# Design review: a minibinder against a SnoaL-like polyketide cyclase

Target, a SnoaL-like polyketide cyclase (possibly one domain of it): MKTTIKMILSGILALSTTVAFSQGSLNPSKKTNPVVTRLETKNTEFVKKFIDQVINGGKVNLIDKFWNPDMIWRGGSLGEINGIANYKAFAKANIGGAFTDMHLEVKDILAKGDKVMVNFTNSGKNTGEFMGRKATGINAKWNGMGMYRLKDGKITEATFSEDILDLLMQLGIFKL

Starting minibinder: SAQEVLEALKAMSLKEKRKALYDLMKEFKDSGEPLDREEFQAMMMVAKNYPNQVGGNPAQVFSGKGFSKFLDKLKKEL

The predicted pose of the binder on its target:
């Protein structure tokens, strides 16, 4: 065991020296084009700003600043929303409507090309009518993932996979 | 069975379909009981197949006040 550990550590040290030399002679720029990297960073910050201001801040009037008018929102079990007017109506009904203190916590965010992927936990207090039911006062929390696609500095579409079943069970709307 | 329900729906007039849908949605709303699997599937089937819902999107019927707005519309059409 100790001899094996020494061999592993010696190999790591030798590899580190070689890697340092190789890093100096290898140009990773083909995978990290500065223009693409700046776009990916910009898109990441834009999606974070949308999440912060609209989803978490409740500023649904700002949706026009973030989304293309011909946008597509794909909510899985909640269906597909086409066009910014329909999306604003849906957002107003739920953010600050059916739910208050809504918070989307970003756990991971990754950008590649024109896409931004988000791993998140969503939460909110049911303080308004939802699916014809009175407010429950329940603080719901559920997991989700989403992909945003951007073009010309605006979000053109998003696709979500959220644990809506978990949400409905917490609210007493659905049982197994 | 779902097939028996489908055949019964096909035989109904549009007015009868509106009343059946209204009664189902109202009972769900008023009972306060959770939907079981079959009840949820029936509600979703009705919502998907009823044309020209509030806002034109089935998801809006099941979020916020969309459900109650649609229920009121159905009541007026009875």
């Amino acid at each position: 065991m100790k001899t094996t550990i020494k061999m592993i550590l010696s190999g790591i040290l030798a590899l580190s020296t070689t890697v340092a030399f190789s890093q100096g002679s290898l140009n990773p720029s083909k995978k990290t084009n500065p223009v693409v990297t700046r776009l990916e960073t910009k898109n990441t910050e834009f999606v974070k700003k949308f999440i912060d201001q609209v989803i978490n801040g409740g500023k649904v009037n700002l949706i026009d600043k973030f989304w293309n008018p011909d946008m597509i929102w794909r909510g899985g079990s909640l269906g597909e929303i086409n066009g910014i007017a329909n999306y604003k109506a849906f957002a107003k009904a739920n953010i600050g409507g059916a739910f208050t203190d809504m918070h989307l916590e970003v756990k991971d965010i990754l950008a590649k090309g024109d896409k931004v992927m988000v791993n998140f936990t969503n939460s909110g207090k049911n303080t308004g009518e939802f699916m014809g039911r009175k407010a429950t006062g329940i603080n719901a929390k559920w997991n989700g993932m989403g992909m945003y696609r951007l073009k010309d500095g605006k979000i053109t579409e998003a696709t979500f996979s959220e644990d809506i079943l978990d949400l409905l069970m917490q609210l007493g709307i659905f049982k197994l | 069975s779902a097939q028996e329900v489908l055949e019964a729906l096909k035989a109904m007039s549009l007015k009868e379909k509106r009343k059946a849908l209204y009664d189902l949605m109202k009972e769900f709303k008023d009972s306060g009981e959770p939907l079981d699997r079959e009840e949820f599937q029936a509600m979703m089937m009705v919502a998907k197949n009823y044309p020209n819902q509030v806002g034109g999107n089935p998801a809006q019927v099941f979020s916020g006040k969309g459900f109650s707005k649609f229920l009121d519309k159905l009541k007026k059409e009875l």

All structures and binding effects described here were computed, and however reasonable they look, none was measured.

## 1. F28D/P34F/F40D/G64N

Four binder residues changed together. Phe28 had lain against the target's Arg133 and hydrogen-bonded to it through the backbone. Pro34 had touched Phe174 and Lys175, Phe40 had touched Leu168 and Phe174, and the Gly64 backbone had bonded to Asn94.

The predicted effect was strongly negative, and the starting design remained the baseline. No reliable binding pose emerged. Placing a charged aspartate against the hydrophobic Leu168 and Phe174 was a plausible cause, but the mutations could not be judged separately.

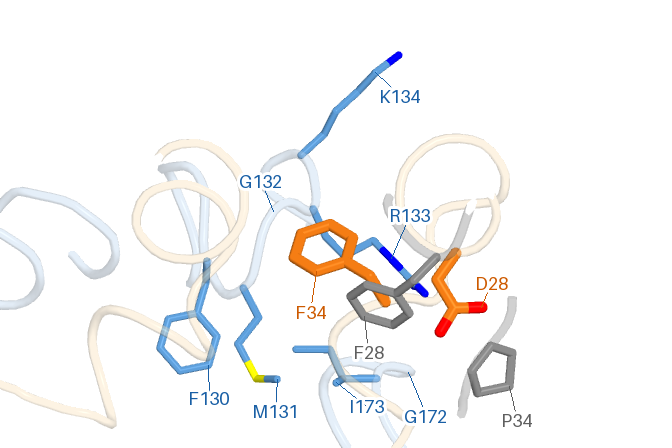
F28D and P34F, overlaid on the earlier pose, with old side chains in gray, new ones in orange and target residues, including Met131, Arg133 and Ile173, in blue. Only one of the repeated predictions is pictured each time, with dashes for its possible hydrogen bonds; the text counts only contacts that most of the models share.

## 2. V61F

Val61, in the binder's fourth helix, had made no consistent contact with the target. Phenylalanine was predicted to strengthen binding, and V61F entered the baseline.

The new ring only grazed the target's Met131, but the neighboring binder residue, Phe62, gained a backbone hydrogen bond to Asn94. The benefit may therefore have been indirect, with the larger side chain helping to seat this end of the helix.

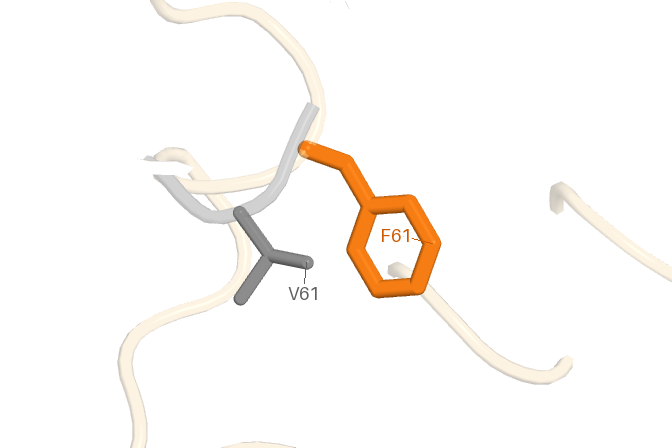
V61F, with no target residue near enough to be drawn.

## 3. F62R

The binder's Phe62 had nestled against Leu78, Phe130 and Met131, besides bonding to Asn94. With arginine there, the design came out behind in the prediction.

Arg62 touched Leu78 and Phe90 instead, the binder shifted, and the backbones of both residue 62 and Gly64 lost their bonds to Asn94. A charged side chain was probably a poor match for this nonpolar patch.

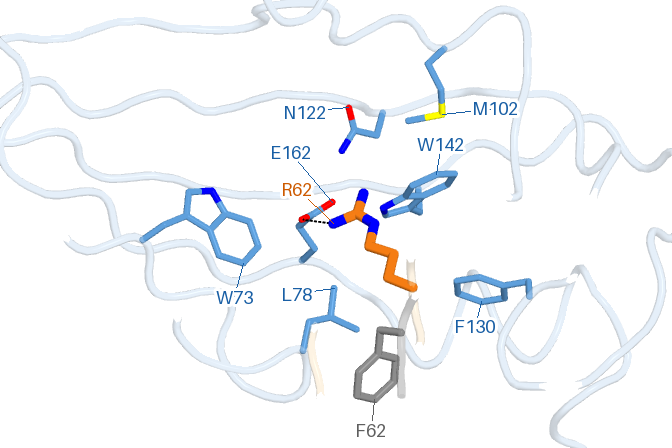
F62R among target residues including Trp73, Leu78, Phe130 and Glu162.

## 4. K29M/E33D/F40I/F61Y

In the baseline, the binder's Lys29 had brushed Gly132, and the Glu33 backbone had bonded to Arg133. Phe40 had rested on Leu168 and Phe174, while Phe61 had lightly touched Met131.

The combination was expected to reduce affinity sharply, and the binder could not be placed with confidence. Isoleucine kept position 40 hydrophobic but may have covered less of the target than the ring did. Any of the other mutations could also have contributed.

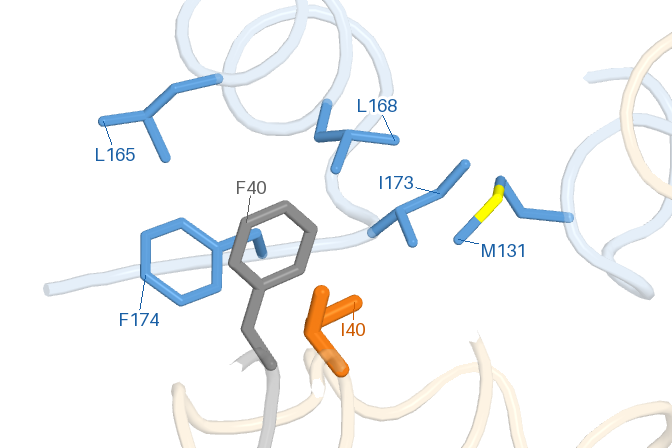
F40I beside the target's Met131, Leu168, Ile173 and Phe174.

## 5. F62K

Lysine replaced the binder's Phe62, the ring that sat against Leu78, Phe130 and Met131. This was predicted to weaken binding.

Like arginine, Lys62 touched Leu78 and Phe90 in a shifted pose, and the bonds from residues 62 and 64 to Asn94 disappeared. The similar behavior of two basic residues suggested that a flexible, charged chain could not stand in for the aromatic ring.

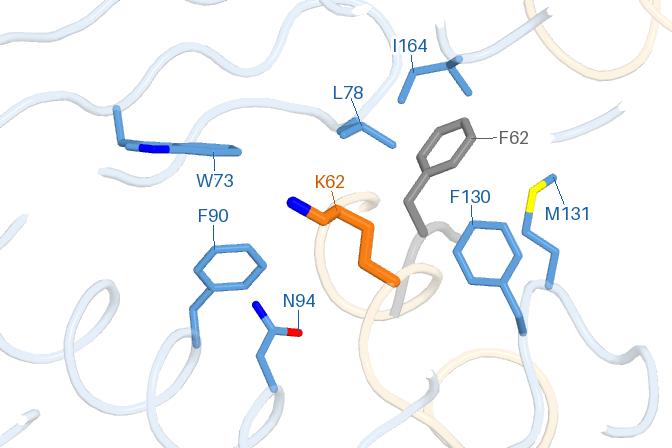
F62K with the target's Leu78, Phe90, Asn94, Phe130 and Met131.

## 6. K65F

Lys65, in the binder's fifth helix, had made only light contact with the target's Glu129. Phenylalanine put the design far behind in the prediction.

No dependable pose was found, and so slight a contact did not explain so large a loss. Lysine may have provided a favorable charge near Glu129, or a bulky ring may have disturbed the adjoining binder loop.

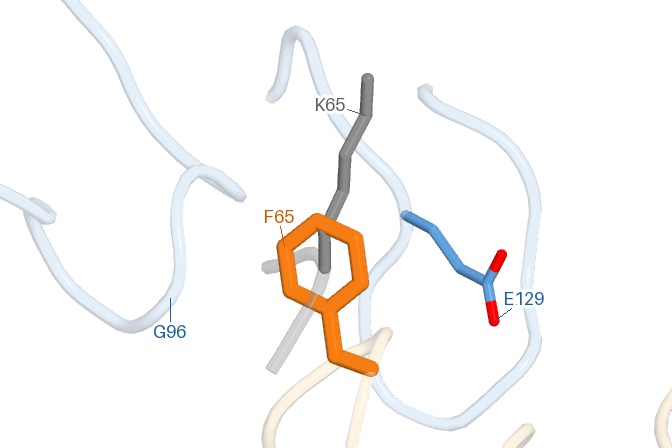
K65F near the target's Gly96 and Glu129.

## 7. G32W

Gly32, in the loop after the binder's second helix, had hydrogen-bonded to Arg133 through its backbone. The predicted effect of tryptophan was negative.

Trp32 made no lasting contact with the target, and the more distant bond between the binder's Phe62 and Asn94 was also lost. Glycine can adopt backbone angles that strain other residues, and this loop may have needed that freedom to meet Arg133.

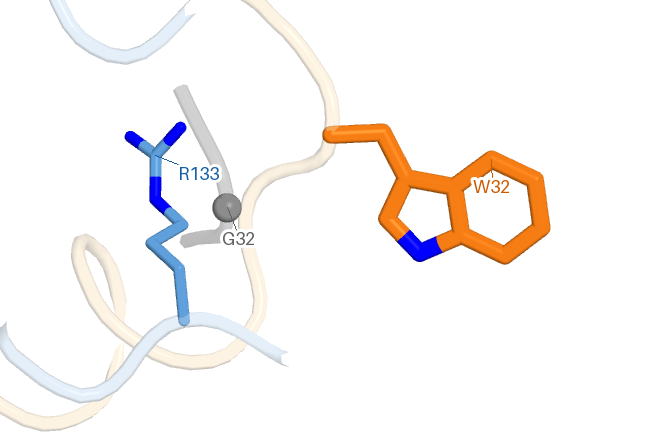
G32W next to the target's Arg133.

## 8. F67D

Phe67, in the binder's fifth helix, had covered the target's Met131 and Gly132. Aspartate was predicted to weaken binding greatly.

The model offered no trustworthy pose. The mutation probably removed useful hydrophobic packing while bringing a negative charge close to the target's Glu129.

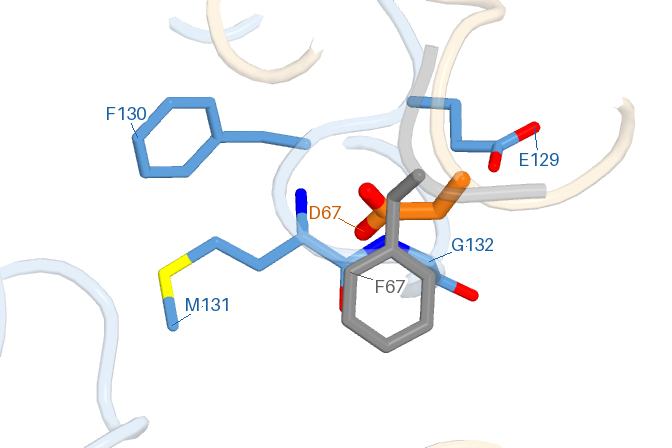
F67D, overlaid on the earlier pose, beside the target's Glu129, Phe130, Met131 and Gly132.

## 9. F28I

Phe28, in the binder's second helix, had leaned on Arg133 and Ile173 and formed a backbone hydrogen bond to Arg133. Isoleucine was expected to reduce affinity.

The resulting pose was too uncertain to interpret. Hydrophobicity alone was apparently insufficient here, perhaps because isoleucine offers arginine neither an aromatic face nor a polar side chain.

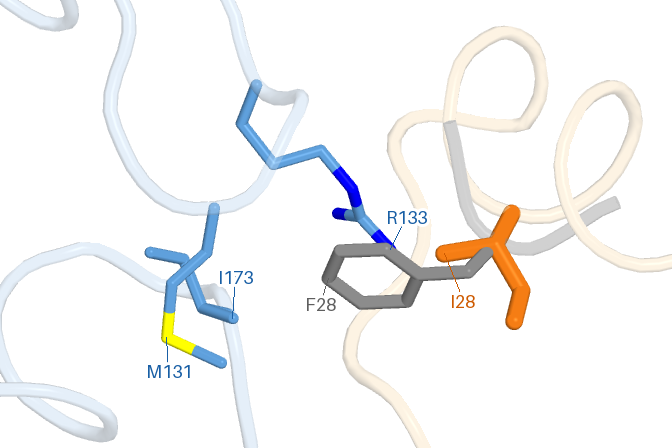
F28I with the target's Met131, Arg133 and Ile173.

## 10. F62M

Methionine took the place of the binder's Phe62, which had contacted Leu78, Phe130, Met131 and Asn94. The design fell behind the baseline in the prediction.

Met62 still touched Leu78 and Met131 and added a backbone-to-backbone bond with the latter. However, it gave up Phe130 and Asn94, while the binder's Gly64 lost Asn94 and its Ala59 lost Ile81. Since an uncharged replacement also fell short, the ring's shape and rigidity probably mattered as well as its nonpolar character.

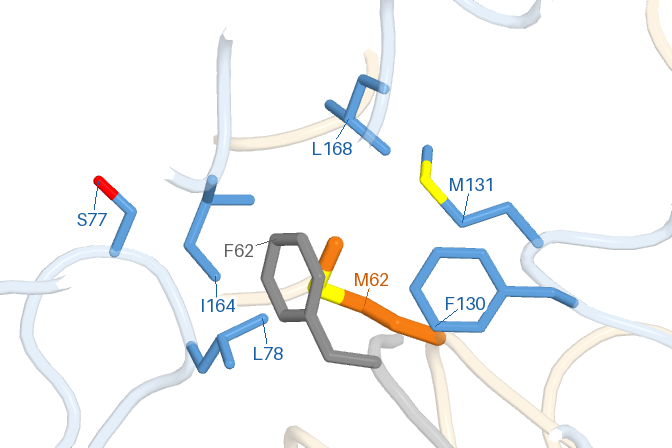
F62M among target residues including Leu78, Phe130, Met131 and Leu168.

## 11. S63A

Ser63, in the loop between the binder's fourth and fifth helices, had just reached the target's Ala93 and Asn94. Alanine was expected to enhance affinity, and S63A joined V61F in the baseline.

Ala63 settled against Phe90. A methyl group likely suited that aromatic surface better than a hydroxyl, which is costly to bury without a hydrogen-bonding partner.

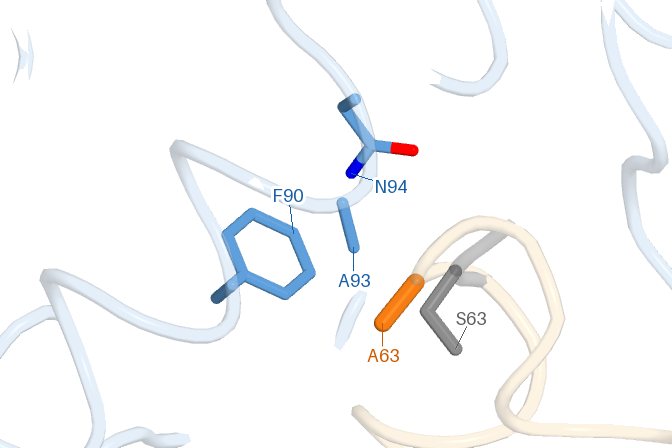
S63A beside the target's Phe90, Ala93 and Asn94.

## 12. F28I

This mutation was tried again, now on the baseline carrying Ala63, where the binder's Phe28 had still touched Arg133 and Ile173. The predicted effect was heavily negative.

Once more the pose was unreliable. The repeat supported the view that a branched aliphatic side chain suited this site poorly, though the contacts did not reveal why the penalty was larger.

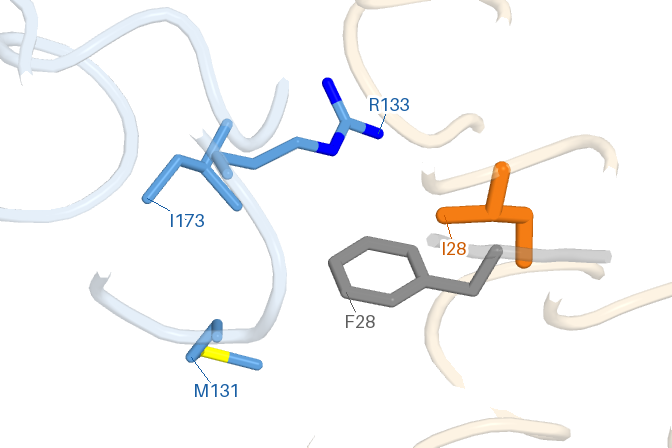
F28I in the Ala63 background, with the target's Met131, Arg133 and Ile173.

## 13. K29R/V54T/A63M/K65G

The binder's Lys29 had rested against Gly132, Ala63 against Phe90 and Lys65 against Glu129. Val54 had made no regular target contact. Together the mutations were predicted to weaken binding severely.

The binder moved, and Met63 spread across Leu78, Phe90 and Phe130. Arg29 skimmed the target loop from Glu129 to Lys134, Gly65 scarcely reached Glu129, and Thr54 stayed clear. New contacts formed, including a backbone bond from the binder's Ser31 to Arg133, but Gly32 lost its bond to Arg133, Phe62 its bond to Asn94, and Phe28 its packing with Ile173. Methionine may have displaced the loop, or glycine may have loosened the fifth helix, but neither was tested alone.

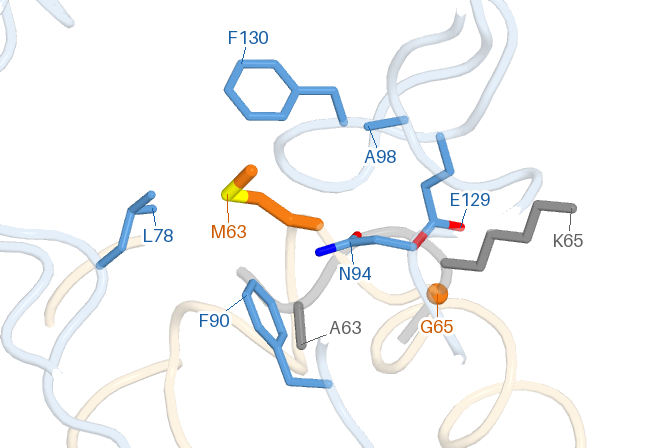
A63M and K65G, with the old binder overlaid on the new pose, near the target's Leu78, Phe90, Glu129 and Phe130.

## 14. E33L/P34E/F61D/F62W

These mutations fell in two parts of the binder. Glu33 had made a backbone bond to Arg133, and Pro34 had touched Phe174 and Lys175. Phe61 had grazed Met131, while Phe62 had engaged Leu78, Phe130, Met131 and Asn94.

The design came out far behind in the prediction, without a credible pose. Losing proline's rigidity, adding two acidic groups near nonpolar surfaces and enlarging residue 62 were all possible causes. The result could not show whether tryptophan alone would fit.

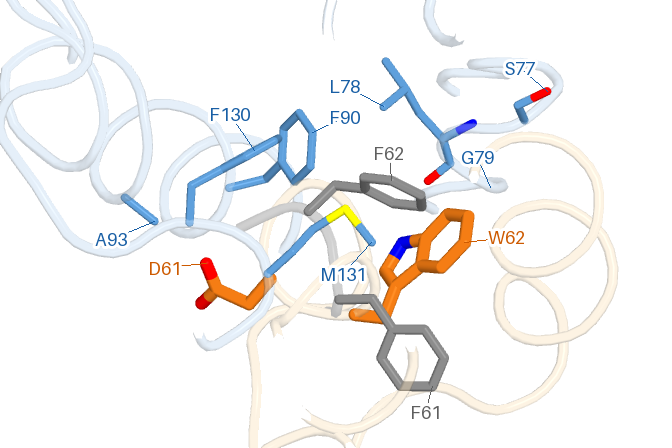
F62W and F61D, overlaid on the earlier pose, near the target's Leu78, Phe90, Phe130 and Met131.

## 15. L9Y

Leu9, in the binder's first helix, had formed no stable contact with the target. Tyrosine was expected to reduce affinity.

In a shifted pose, Tyr9 touched Ile8 and Ile12 near the target's N-terminus. The binder's Val5 and Leu24 met the target's Met7 and Leu9, respectively, and its Asp36 formed a salt bridge with the target's Lys6. Meanwhile, Ala59 lost Ile81, Phe62 lost Asn94 and Ala63 lost Phe90. The N-terminal contacts apparently did not compensate for those given up at the main site.

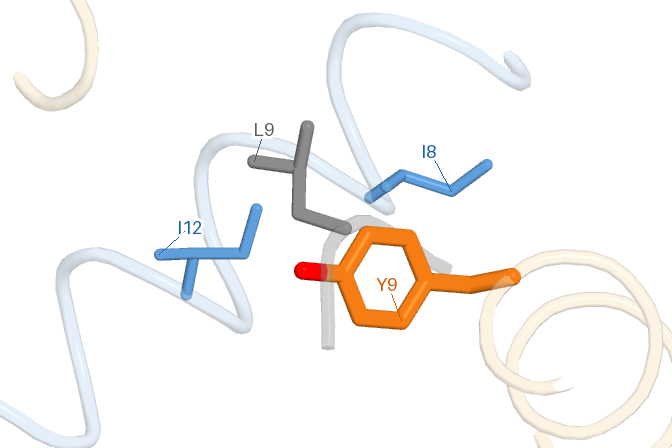
L9Y, with the old binder overlaid on the new pose, beside the target's Ile8 and Ile12.

## 16. L9Y/F28S/P51N/K69E

Of these binder residues, only Phe28 had consistently touched the target, at Arg133 and Ile173. Leu9, Pro51 in the third helix and Lys69 in the fifth had not. The predicted effect was strongly positive, and all four mutations were carried into the baseline.

Ser28 gave up the ring's packing but kept the backbone bond to Arg133 and added another hydrogen bond to it. Tyr9, Asn51 and Glu69 stayed off the target. Elsewhere, the binder's Arg37 gained contact with Phe174, and Ala59 moved from Ile81 to Gly79.

Serine's hydroxyl could have given Arg133 a partner that isoleucine could not, and replacing proline may have steadied the third helix. Neither mutation was isolated, so the credit belonged to the set, which included a tyrosine that had been unfavorable alone.

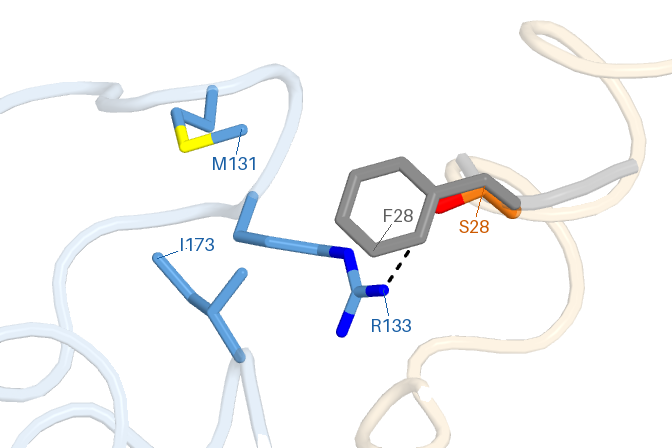
F28S with the target's Met131, Arg133 and Ile173.

## 17. A59Q

Ala59, in the binder's fourth helix, had sat against Gly79 in a target strand. Glutamine was predicted to weaken binding substantially.

Gln59 reached Leu78 and Ile81, but the binder's Phe62 and Gly64 both lost their bonds to Asn94, and Ala63 left Phe90. The longer side chain probably propped the helix away from the strand, disrupting the loop that followed.

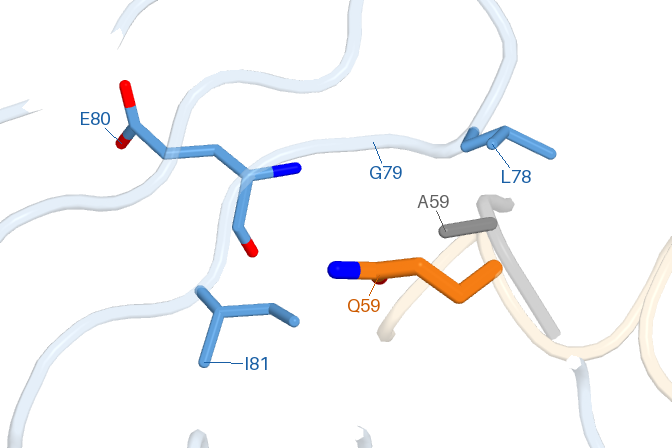
A59Q, with the old binder overlaid on the new pose, along the target's Leu78, Gly79, Glu80 and Ile81.

## The best design and what the target favors

Design 16 was the best overall, carrying L9Y/F28S/P51N/V61F/S63A/K69E relative to the start. It came out far ahead of the starting design in the prediction, with a confidently modelled interface.

Final sequence: SAQEVLEAYKAMSLKEKRKALYDLMKESKDSGEPLDREEFQAMMMVAKNYNNQVGGNPAQFFAGKGFSEFLDKLKKEL

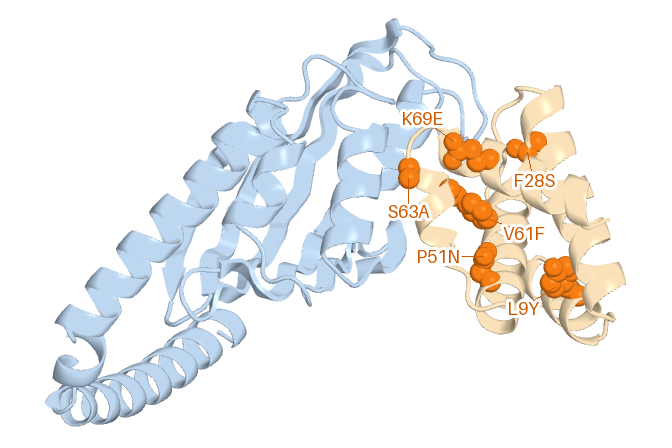
The final complex, with the target in pale blue, the binder in pale orange and the side chains that differ from the start as orange spheres.

The predictions favored a hydrophobic center formed by the binder's Phe62, against Leu78, Phe130 and Met131, and Phe67, against Met131 and Gly132. Beside it, they favored phenylalanine over valine at 61 and small, nonpolar alanines at 59 and 63, facing Gly79 and Phe90. The backbone bonds from residues 62 and 64 to Asn94 appeared worth protecting, since many less favorable designs lost one or both. Polar contacts flanked this region, with the binder's Asn57 bonding to the Glu80 backbone and its Lys65 and Ser68 meeting Glu129.

The other side of the modelled interface relied heavily on backbone geometry. The binder's Ser28, Gly32 and Glu33 bonded to Arg133, and Leu35 paired with the backbones of Ile173 and Lys175. Pro34 and Phe40 covered Phe174, with Phe40 also reaching Leu168, although neither was mutated alone. Position 28 accommodated phenylalanine or, within the best combination, a hydrogen-bonding serine.

The predictions argued against charge at 62 or 67, methionine at 62, isoleucine at 28, phenylalanine at 65, and added bulk at 32 or 59. They also disfavored gaining contacts with the target's N-terminus at the expense of those with Phe90 and Asn94.